# Refining a nanobody against a bacterial cytoplasmic protein

Target, a bacterial cytoplasmic protein or possibly one domain of it: MVIYDPEYLQQAHRASIFHKTQIEQSDICGCFYCLGIFYPDGILEWTDQENSAGETAWCPLCAMDAVIGSASGFPVTDRGFLIQMNAKWFSSDDDDETDE

Starting nanobody: QWQLVESGGGLVQAGGSLRLSCTASGFTFSTFSMGWYRQTAGNEREWVAFIASGGIIRYADSVEGRFTISRDNAKNTVYLQMNSLKPEDTAVYYCAAIGAEYDIYPIPRYWGQGTPVTVSS

Predicted starting complex, target first:
């Protein structure tokens, strides 16, 4: 399994917002919250439509704004990439509520 | 044989409330993302609300703060609580099953027959 550098994962996070054009140019998308991989055709709705910085997709499987398109150049179909992104940005400590 | 059956529509005065229900059968409801859509005559269906199988929720800007989507997996039912209703909320409301976990093409797949809502001024 490829181990991704923290700086690389931090750069990848920037591809998850204000990215409508990039998503529309992508062949495939990955979500680093639910680990889903899906065609961009499945993205039916966008947030931030009136935001001057662009529009942000939310995942059609889990509703999180954690979608990255393949046109970003990040390896969105590598589950190891999505798992490591998930670990960096969405630790499960809040869900456990016992690990304060 | 899948089925989605909406109920709870009707006539209500502006400022009033309605609660829509949609009961599913014939598929594993708890693994599907569910949505509510609405349609007026001569127009395309408009997305209203979304609830993922994991419970994360999204709303269209036009209804946020007034409408609440929820689900009860034990009853195979998704709800839409509509408060502070306006005449422009008048439409036929449809529930939809959008995608199950790991679906590579998560577009709306199953649709109900619709339940009419009329909001009078």
């Amino acid at each position: 399994m490829v181990i991704y550098d923290p700086e690389y994962l931090q750069q990848a996070h920037r591809a998850s917002i204000f990215h409508k054009t990039q998503i529309e140019q992508s062949d495939i998308c990955g979500c680093f919250y639910c680990l889903g991989i899906f065609y961009p055709d499945g993205i039916l709705e966008w947030t931030d439509q009136e935001n001057s910085a662009g529009e942000t997709a939310w995942c059609p499987l889990c509703a999180m704004d954690a979608v990255i398109g393949s046109a970003s150049g990040f390896p969105v179909t590598d589950r190891g990439f999505l798992i490591q992104m998930n670990a960096k940005w969405f630790s499960s400590d809040d869900d456990d509520e016992t690990d304060e | 044989q899948w089925q989605l059956v909406e109920s709870g529509g009707g006539l209500v005065q502006a400022g009033g409330s309605l609660r829509l229900s949609c009961t599913a059968s014939g598929f594993t409801f708890s693994t599907f993302s569910m949505g509510w859509y609405r349609q007026t005559a001569g127009n395309e269906r408009e997305w209203v609300a979304f609830i993922a199988s994991g419970g994360i929720i999204r709303y269209a800007d036009s209804v946020e703060g007034r409408f609440t989507i929820s689900r009860d997996n034990a009853k195979n039912t998704v709800y839409l609580q509509m408060n502070s209703l306006k005449p422009e909320d008048t439409a036929v409301y449809y529930c939809a099953a959008i995608g199950a976990e790991y679906d590579i093409y998560p577009i709306p797949r199953y649709w109900g027959q619709g339940t009419p809502v009329t909001v009078s001024s």

The site consists mostly of loops. One stretch of the target, from Trp58 to Met64, offers nonpolar side chains and exposed backbone, and faces the nanobody's first two binding loops, CDR1 and CDR2. The third loop, CDR3, reaches a neighbouring region that includes the target's Phe38 in a strand, Tyr39 in a loop, and Asp41 and Gly42 in a helix. Trp47 of the nanobody framework rests against target Glu45 and Trp58.

Residues are numbered sequentially along each chain, not by an antibody scheme. All structures and outcomes here come from computation rather than experiment. Each mutant is made from the best design so far, called the parent, and compared with it.

## 1. S33M and Y105R

With S33M in CDR1 and Y105R in CDR3, the mutant ranks higher and becomes the parent. Binder Ser33 hydrogen-bonds to the backbone of target Leu61, whereas methionine lies along the target from Pro60 to Ala63. At binder position 105, arginine keeps tyrosine's contact with target Tyr39 and forms a salt bridge with Asp41. The nonpolar packing, the charge pair or both could account for the gain.

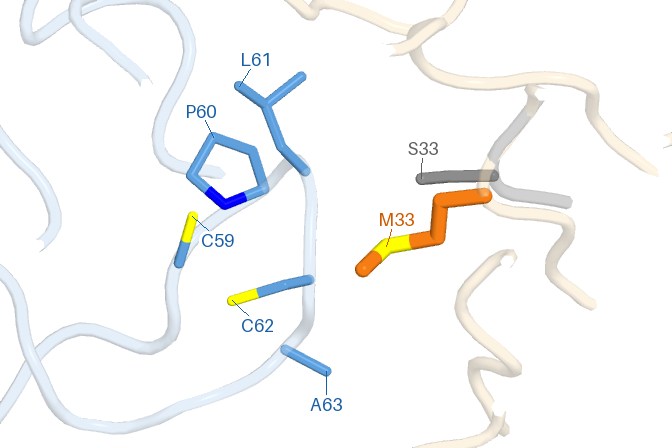
S33M beside target Cys59 to Ala63, with the old side chain in gray, the new one in orange and target residues in blue. In every panel, a dashed line is a polar contact in that particular model; the discussion ignores those that don't recur across predictions.

## 2. I104T and P108N

The CDR3 changes I104T and P108N are expected to give a much stronger binder, and both are carried forward. Binder Ile104 contacts target Tyr39, while the smaller, polar threonine hydrogen-bonds to the backbone of target Ile37 and touches Leu61. Binder Pro108 rests on target Leu44, but its replacement has no steady partner.

Elsewhere, binder Tyr37 gains a hydrogen bond to target Glu45, and binder Ile98 and Arg105 reach target Pro60 and Ile28, respectively. Some packing on target Leu61 and Cys62 is lost. The benefit may therefore come from a wider resettling of the interface.

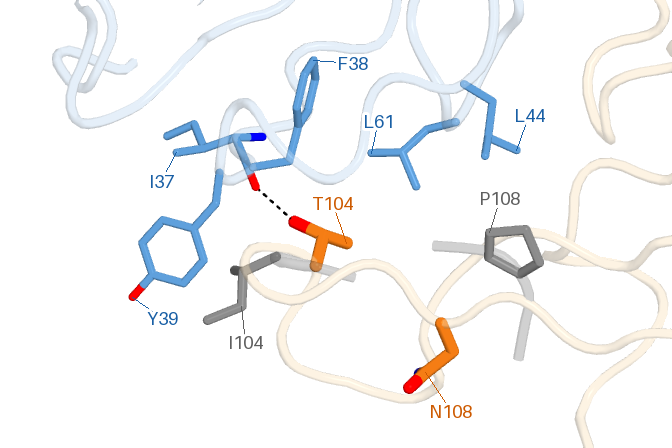
I104T and P108N with target Ile37, Phe38, Tyr39, Leu44 and Leu61.

## 3. R105L

R105L makes the nanobody less likely to bind, by the model, so the parent stays. Binder Arg105 now lies against target Ile28, Ile37, Phe38 and Tyr39, and pairs backbone to backbone with Tyr39. Leucine keeps most of the packing but loses that bond and the Phe38 contact, and binder Thr104 loses its contacts too. Nonpolar bulk alone seems insufficient to hold this part of CDR3 in place.

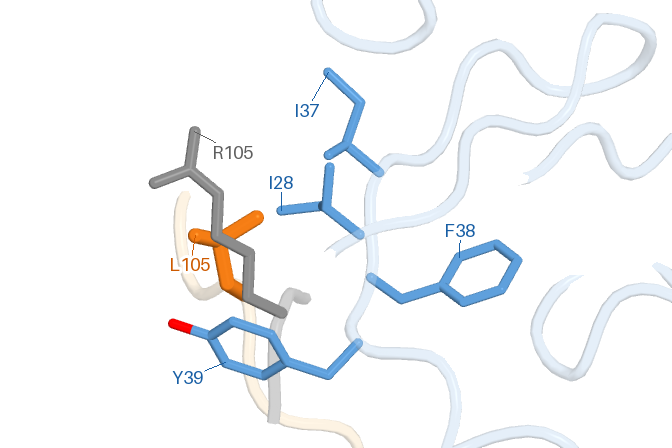
R105L with target Ile28, Ile37, Phe38 and Tyr39.

## 4. R109H

The CDR3 mutant R109H ranks higher and is the new parent. Binder Arg109 hydrogen-bonds to the backbone of target Asp41 and touches Leu44. Histidine keeps the Leu44 contact, moves the hydrogen bond to target Gly42 and also packs against that residue. A compact ring plausibly fits well where glycine leaves the backbone exposed. Binder Phe50 also gains contact with target Trp58.

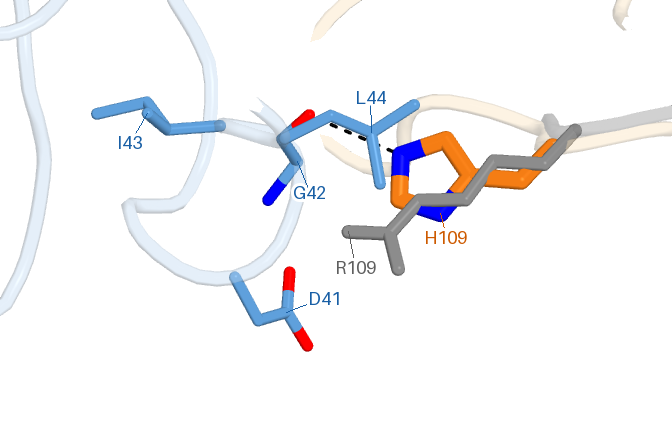
R109H with target Asp41 to Leu44.

## 5. M33S and R105Y

Restoring two starting residues with M33S and R105Y gives a mutant that ranks far lower and is dropped. Serine trades methionine's packing on target Pro60 and Ala63 for a hydrogen bond to the Leu61 backbone. Tyrosine retains the backbone pairing with target Tyr39, but binder positions 104 and 105 both lose their bonds to target Ile37. Binder Phe50 also leaves target Glu45 and Trp58 for Ala63, so both sides of the site are disturbed.

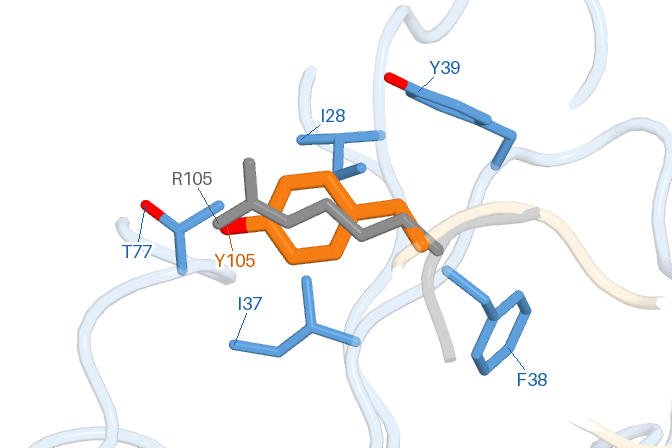
R105Y with target Ile28, Ile37, Phe38, Tyr39 and Thr77.

## 6. G99D

A much weaker binder is expected from G99D in CDR3, and glycine is retained. Binder Gly99 only grazes target Leu61, and aspartate finds no lasting partner. The pose shifts, removing the packing of binder Tyr37, Phe50 and Ile98 on target Glu45, Trp58 and Pro60, respectively. There may be no room for a charged side chain here, or the loop may need glycine's flexibility.

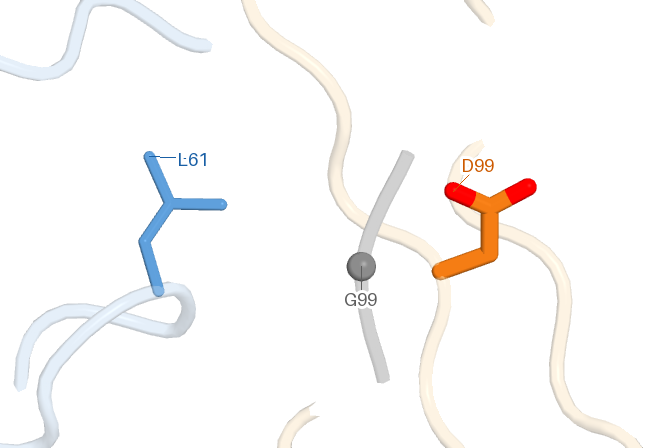
G99D with target Leu61.

## 7. F32Y

F32Y in CDR1 ranks about level with the parent and is not adopted. Neither phenylalanine nor tyrosine makes a sustained contact with the target, which probably explains why the added hydroxyl matters so little.

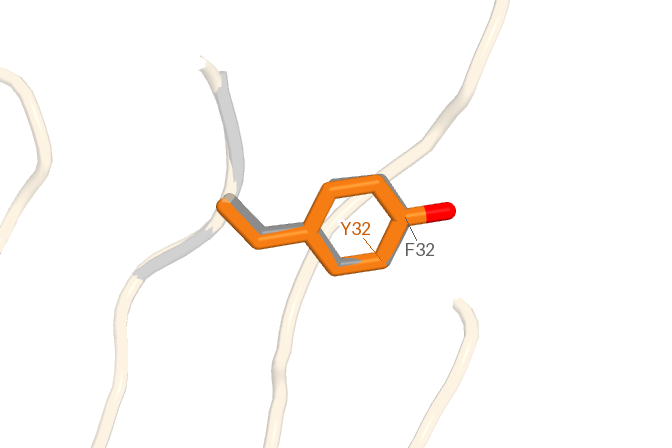
F32Y, with no target residue close enough to be drawn.

## 8. R58Y and I98H

By the model, R58Y in CDR2 together with I98H in CDR3 makes binding far less likely, and the parent stands. Binder Arg58 lies against target Trp58 and hydrogen-bonds to the Ala63 backbone, while binder Ile98 covers target Leu44 and Pro60. The mutant cannot be placed reliably, so its contacts are unknown. Tyrosine may fail to reproduce arginine's bond, and histidine may be too polar for isoleucine's patch.

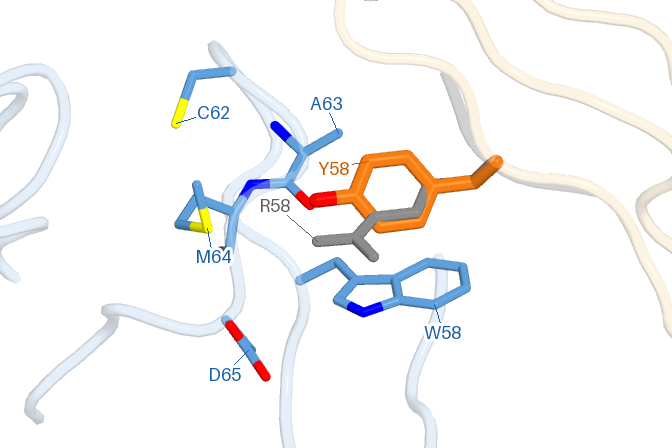
R58Y laid onto the parent's pose, with target Trp58 and Cys62 to Asp65.

## 9. F50I and R58V

The CDR2 pair F50I and R58V ranks far lower and is set aside. In the parent, Phe50 and Arg58 both touch target Trp58, with Phe50 also meeting target Glu45. No dependable pose emerges for the mutant. The smaller, branched side chains may fall short of the tryptophan, and valine's cannot donate a hydrogen bond.

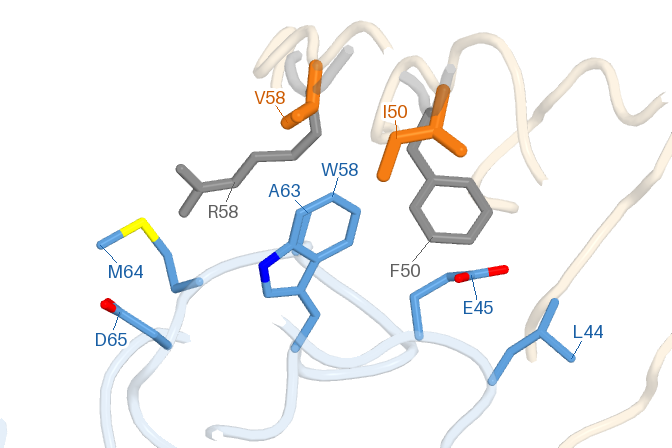
F50I and R58V with target Leu44, Glu45, Trp58 and Ala63 to Asp65.

## 10. R105Y and P106K

Combining R105Y with P106K leaves the nanobody about as likely to bind, by the model, and the parent is kept. Tyrosine packs broadly and preserves the backbone pairing with target Tyr39, although the bonds to target Ile37 disappear. Lysine only brushes that same Tyr39, on which proline rests. Since R105Y is tolerated here, M33S looks the likelier cause of the drop in mutant 5, though neither change is tested alone.

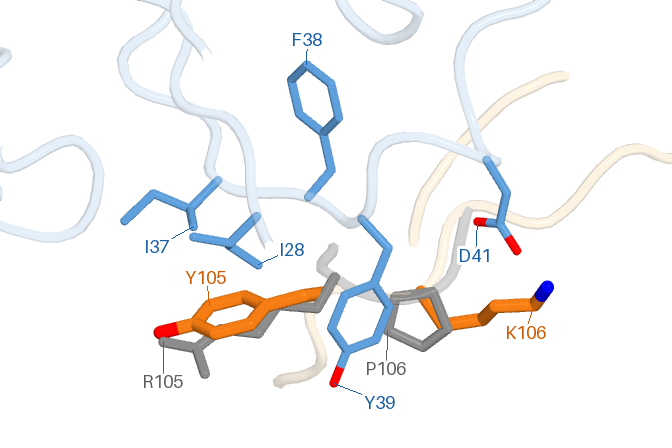
R105Y and P106K with target Ile28, Ile37, Phe38, Tyr39 and Asp41.

## 11. P106F and I107V

P106F with I107V is expected to bind about as well as the parent, which remains in place. Phenylalanine takes over proline's contact with target Tyr39. Binder Ile107 sits among target Phe38, Gly42, Pro60 and Leu61, and the shorter valine keeps all but Leu61. Binder Trp111 also picks up target Leu44, so small losses and gains may cancel.

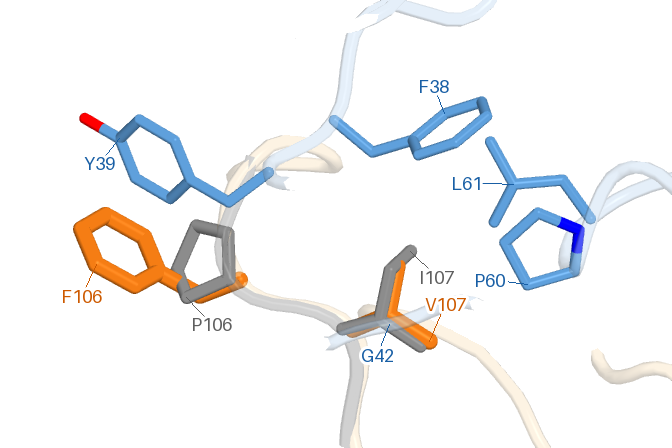
I107V and P106F with target Phe38, Tyr39, Gly42, Pro60 and Leu61.

## 12. M33Y

On its own, M33Y ranks far lower, so methionine stays. Binder Met33 fits against target Pro60 and Ala63, while the tyrosine mutant has no trustworthy placement. A flexible, unbranched side chain can probably follow this target loop in a way that a rigid ring cannot.

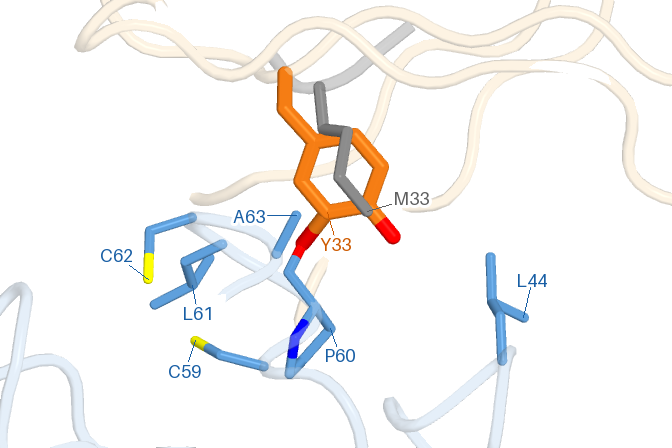
M33Y with target Leu44 and Cys59 to Ala63.

## 13. T104L and R105E

The mutant carrying T104L and R105E is expected to be a weaker binder and is not kept. Leucine lacks threonine's hydrogen bond to target Ile37, but packs against Ile28 and Ile37 and bonds to Tyr39 through its backbone. Those target residues are the former partners of binder Arg105, and glutamate holds on to none of them. Its negative charge may be unwelcome near target Asp41, though the two changes cannot be separated.

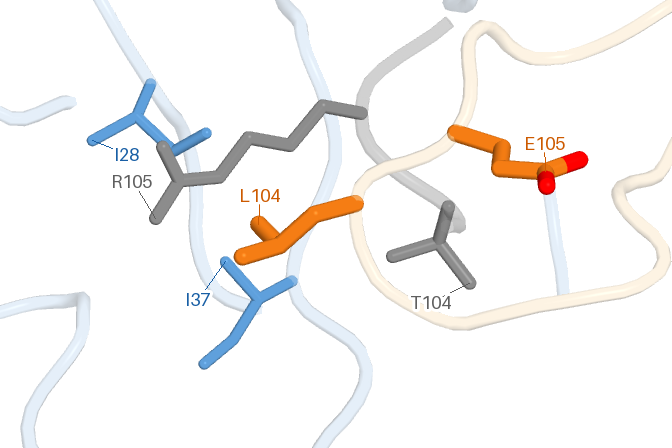
T104L and R105E with target Ile28 and Ile37, the parent laid onto the mutant's pose.

## 14. A52W and R105M

Binding is far less likely with A52W and R105M, by the model, and both are discarded. Binder Ala52 in CDR2 touches only target Cys62, whereas tryptophan spans Leu61 to Ala63 and hydrogen-bonds to the Pro60 backbone. However, binder Met33 loses its hold on that loop, perhaps crowded out, and binder Tyr37 loses its bond to target Glu45. Methionine at 105 keeps arginine's packing without its backbone bonds. New contacts at one position can thus come with losses at others.

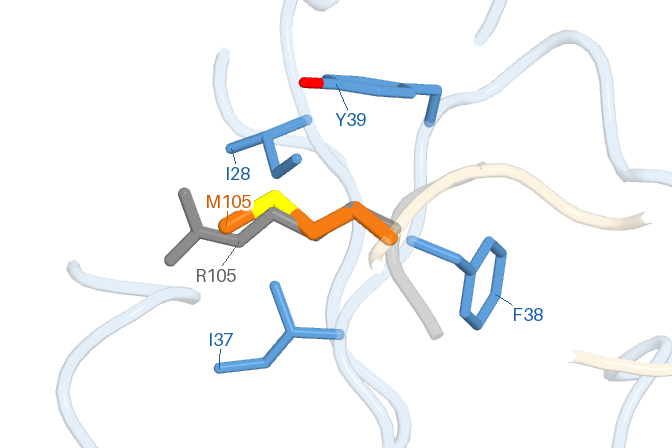
R105M with target Ile28, Ile37, Phe38 and Tyr39.

## 15. R58K and T104F

R58K plus T104F ranks lower, leaving the parent unchanged. Lysine preserves the positive charge and the contact with target Trp58, but touches Ala63 without arginine's hydrogen bond. Phenylalanine gives up threonine's contact with target Leu61, reaches Ile28, Ile37 and Thr77, and bonds through its backbone to Ile37 and Tyr39. Meanwhile, binder Arg105 loses packing on target Ile28 and Tyr39, which suggests that the neighbours compete for one surface. Binder Ile56 also slips off target Ala63.

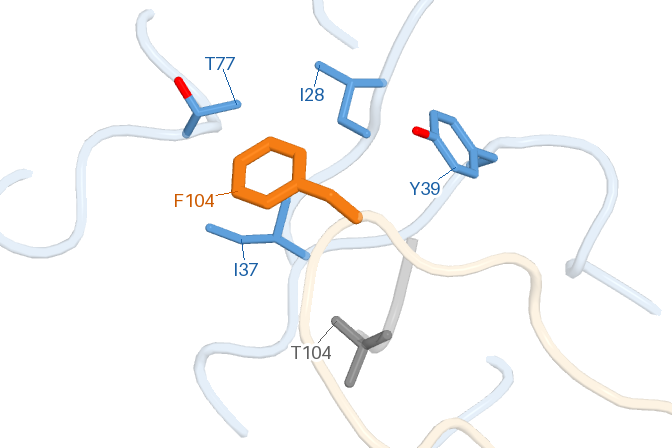
T104F with target Ile28, Ile37, Tyr39 and Thr77, the parent laid onto the mutant's pose.

## 16. R58F and I107V

Together, R58F and I107V are expected to make a much weaker binder, and neither is retained. The pose is too uncertain to reveal new contacts. Because I107V is tolerated in mutant 11, suspicion falls on R58F, whose ring cannot supply arginine's hydrogen bond to target Ala63.

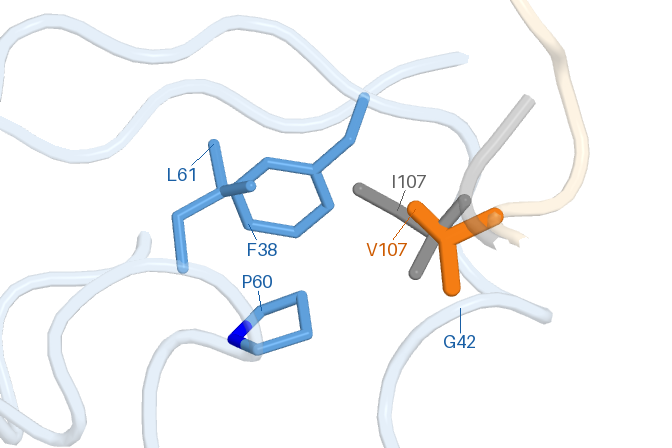
I107V laid onto the parent's pose, with target Phe38, Gly42, Pro60 and Leu61.

## 17. A52E and R105Y

Pairing A52E with R105Y ranks far below the parent, which is kept. No convincing bound arrangement is found. Given the tolerance of R105Y in mutant 10, the likelier problem is the longer, charged glutamate where binder Ala52 fits against target Cys62.

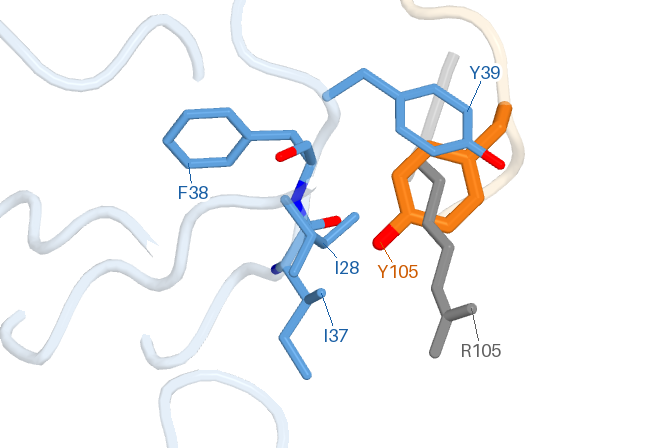
R105Y laid onto the parent's pose, with target Ile28, Ile37, Phe38 and Tyr39.

## 18. R58W

R58W alone is far less likely to bind, by the model, so arginine remains. The mutant's position on the target is unresolved, but this change isolates binder position 58. Arginine probably suits it by lying along target Trp58 while donating a hydrogen bond to the Ala63 backbone. Consistent with that, every mutant replacing it ranks lower.

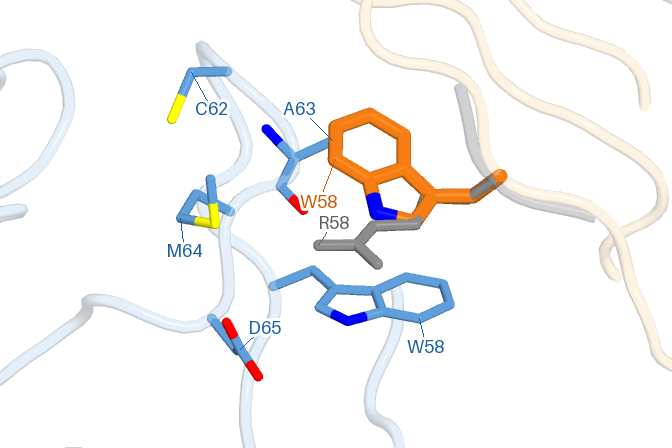
R58W laid onto the parent's pose, with target Trp58 and Cys62 to Asp65.

## 19. M33W and I56E

With M33W and I56E, the mutant ranks far lower and is not carried forward. In the parent, Met33 covers target Pro60 and Ala63, and Ile56 in CDR2 meets target Tyr33, Ala63 and Met64. The mutant yields no reliable pose. A bulky ring in the first place, a charge in the second, or both could spoil this largely nonpolar fit.

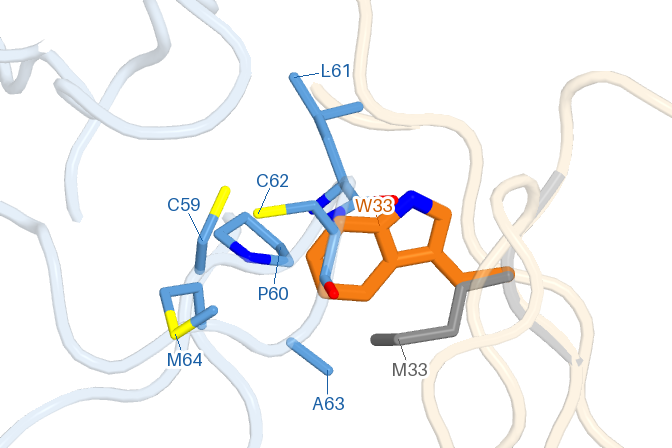
M33W laid onto the parent's pose, with target Cys59 to Met64.

## The resulting design

The best design is mutant 4, which carries S33M, I104T, Y105R, P108N and R109H. It ranks far higher than the starting nanobody, and its interface is predicted with confidence.

Final sequence: QWQLVESGGGLVQAGGSLRLSCTASGFTFSTFMMGWYRQTAGNEREWVAFIASGGIIRYADSVEGRFTISRDNAKNTVYLQMNSLKPEDTAVYYCAAIGAEYDTRPINHYWGQGTPVTVSS

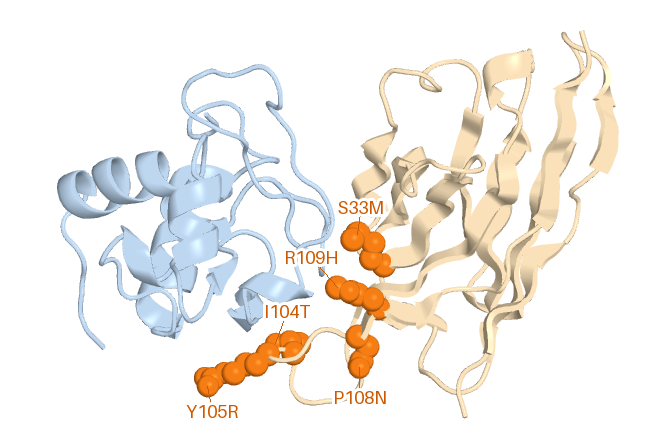
The whole final complex, with the target in pale blue, the binder in pale orange and side chains that differ from the start as orange spheres.

## What this target wants from a binder

Along the target loop from Trp58 to Met64, the predictions favor nonpolar side chains of modest size: the binder's flexible Met33, small Ala52, and Ile56 and Ile98. They also favor binder Arg58, which combines packing with a hydrogen bond to the target backbone. The binder's aromatic Trp47 and Phe50 cover target Trp58 and Glu45, and binder Tyr37 adds a hydrogen bond to that glutamate.

Along target Ile37 to Tyr39, they favor a CDR3 that hydrogen-bonds to the backbone, as binder Thr104 and Arg105 do. An aliphatic residue at binder position 107 fills the space between target Phe38 and Pro60, and histidine is preferred to arginine at 109, beside target Gly42 and Leu44. Binder Asn108 has no steady contact, and its own contribution is unknown. There is some latitude in the binder for F32Y, for R105Y with P106K, and for P106F with I107V.

The predictions argue most directly against tyrosine at binder position 33, tryptophan at 58, aspartate at 99 and leucine at 105. From paired changes, they also suggest avoiding other replacements of Met33 or Arg58, bulk or charge at 52, an acid at 56 or 105, and large nonpolar side chains at 104 that take over a neighbour's contacts.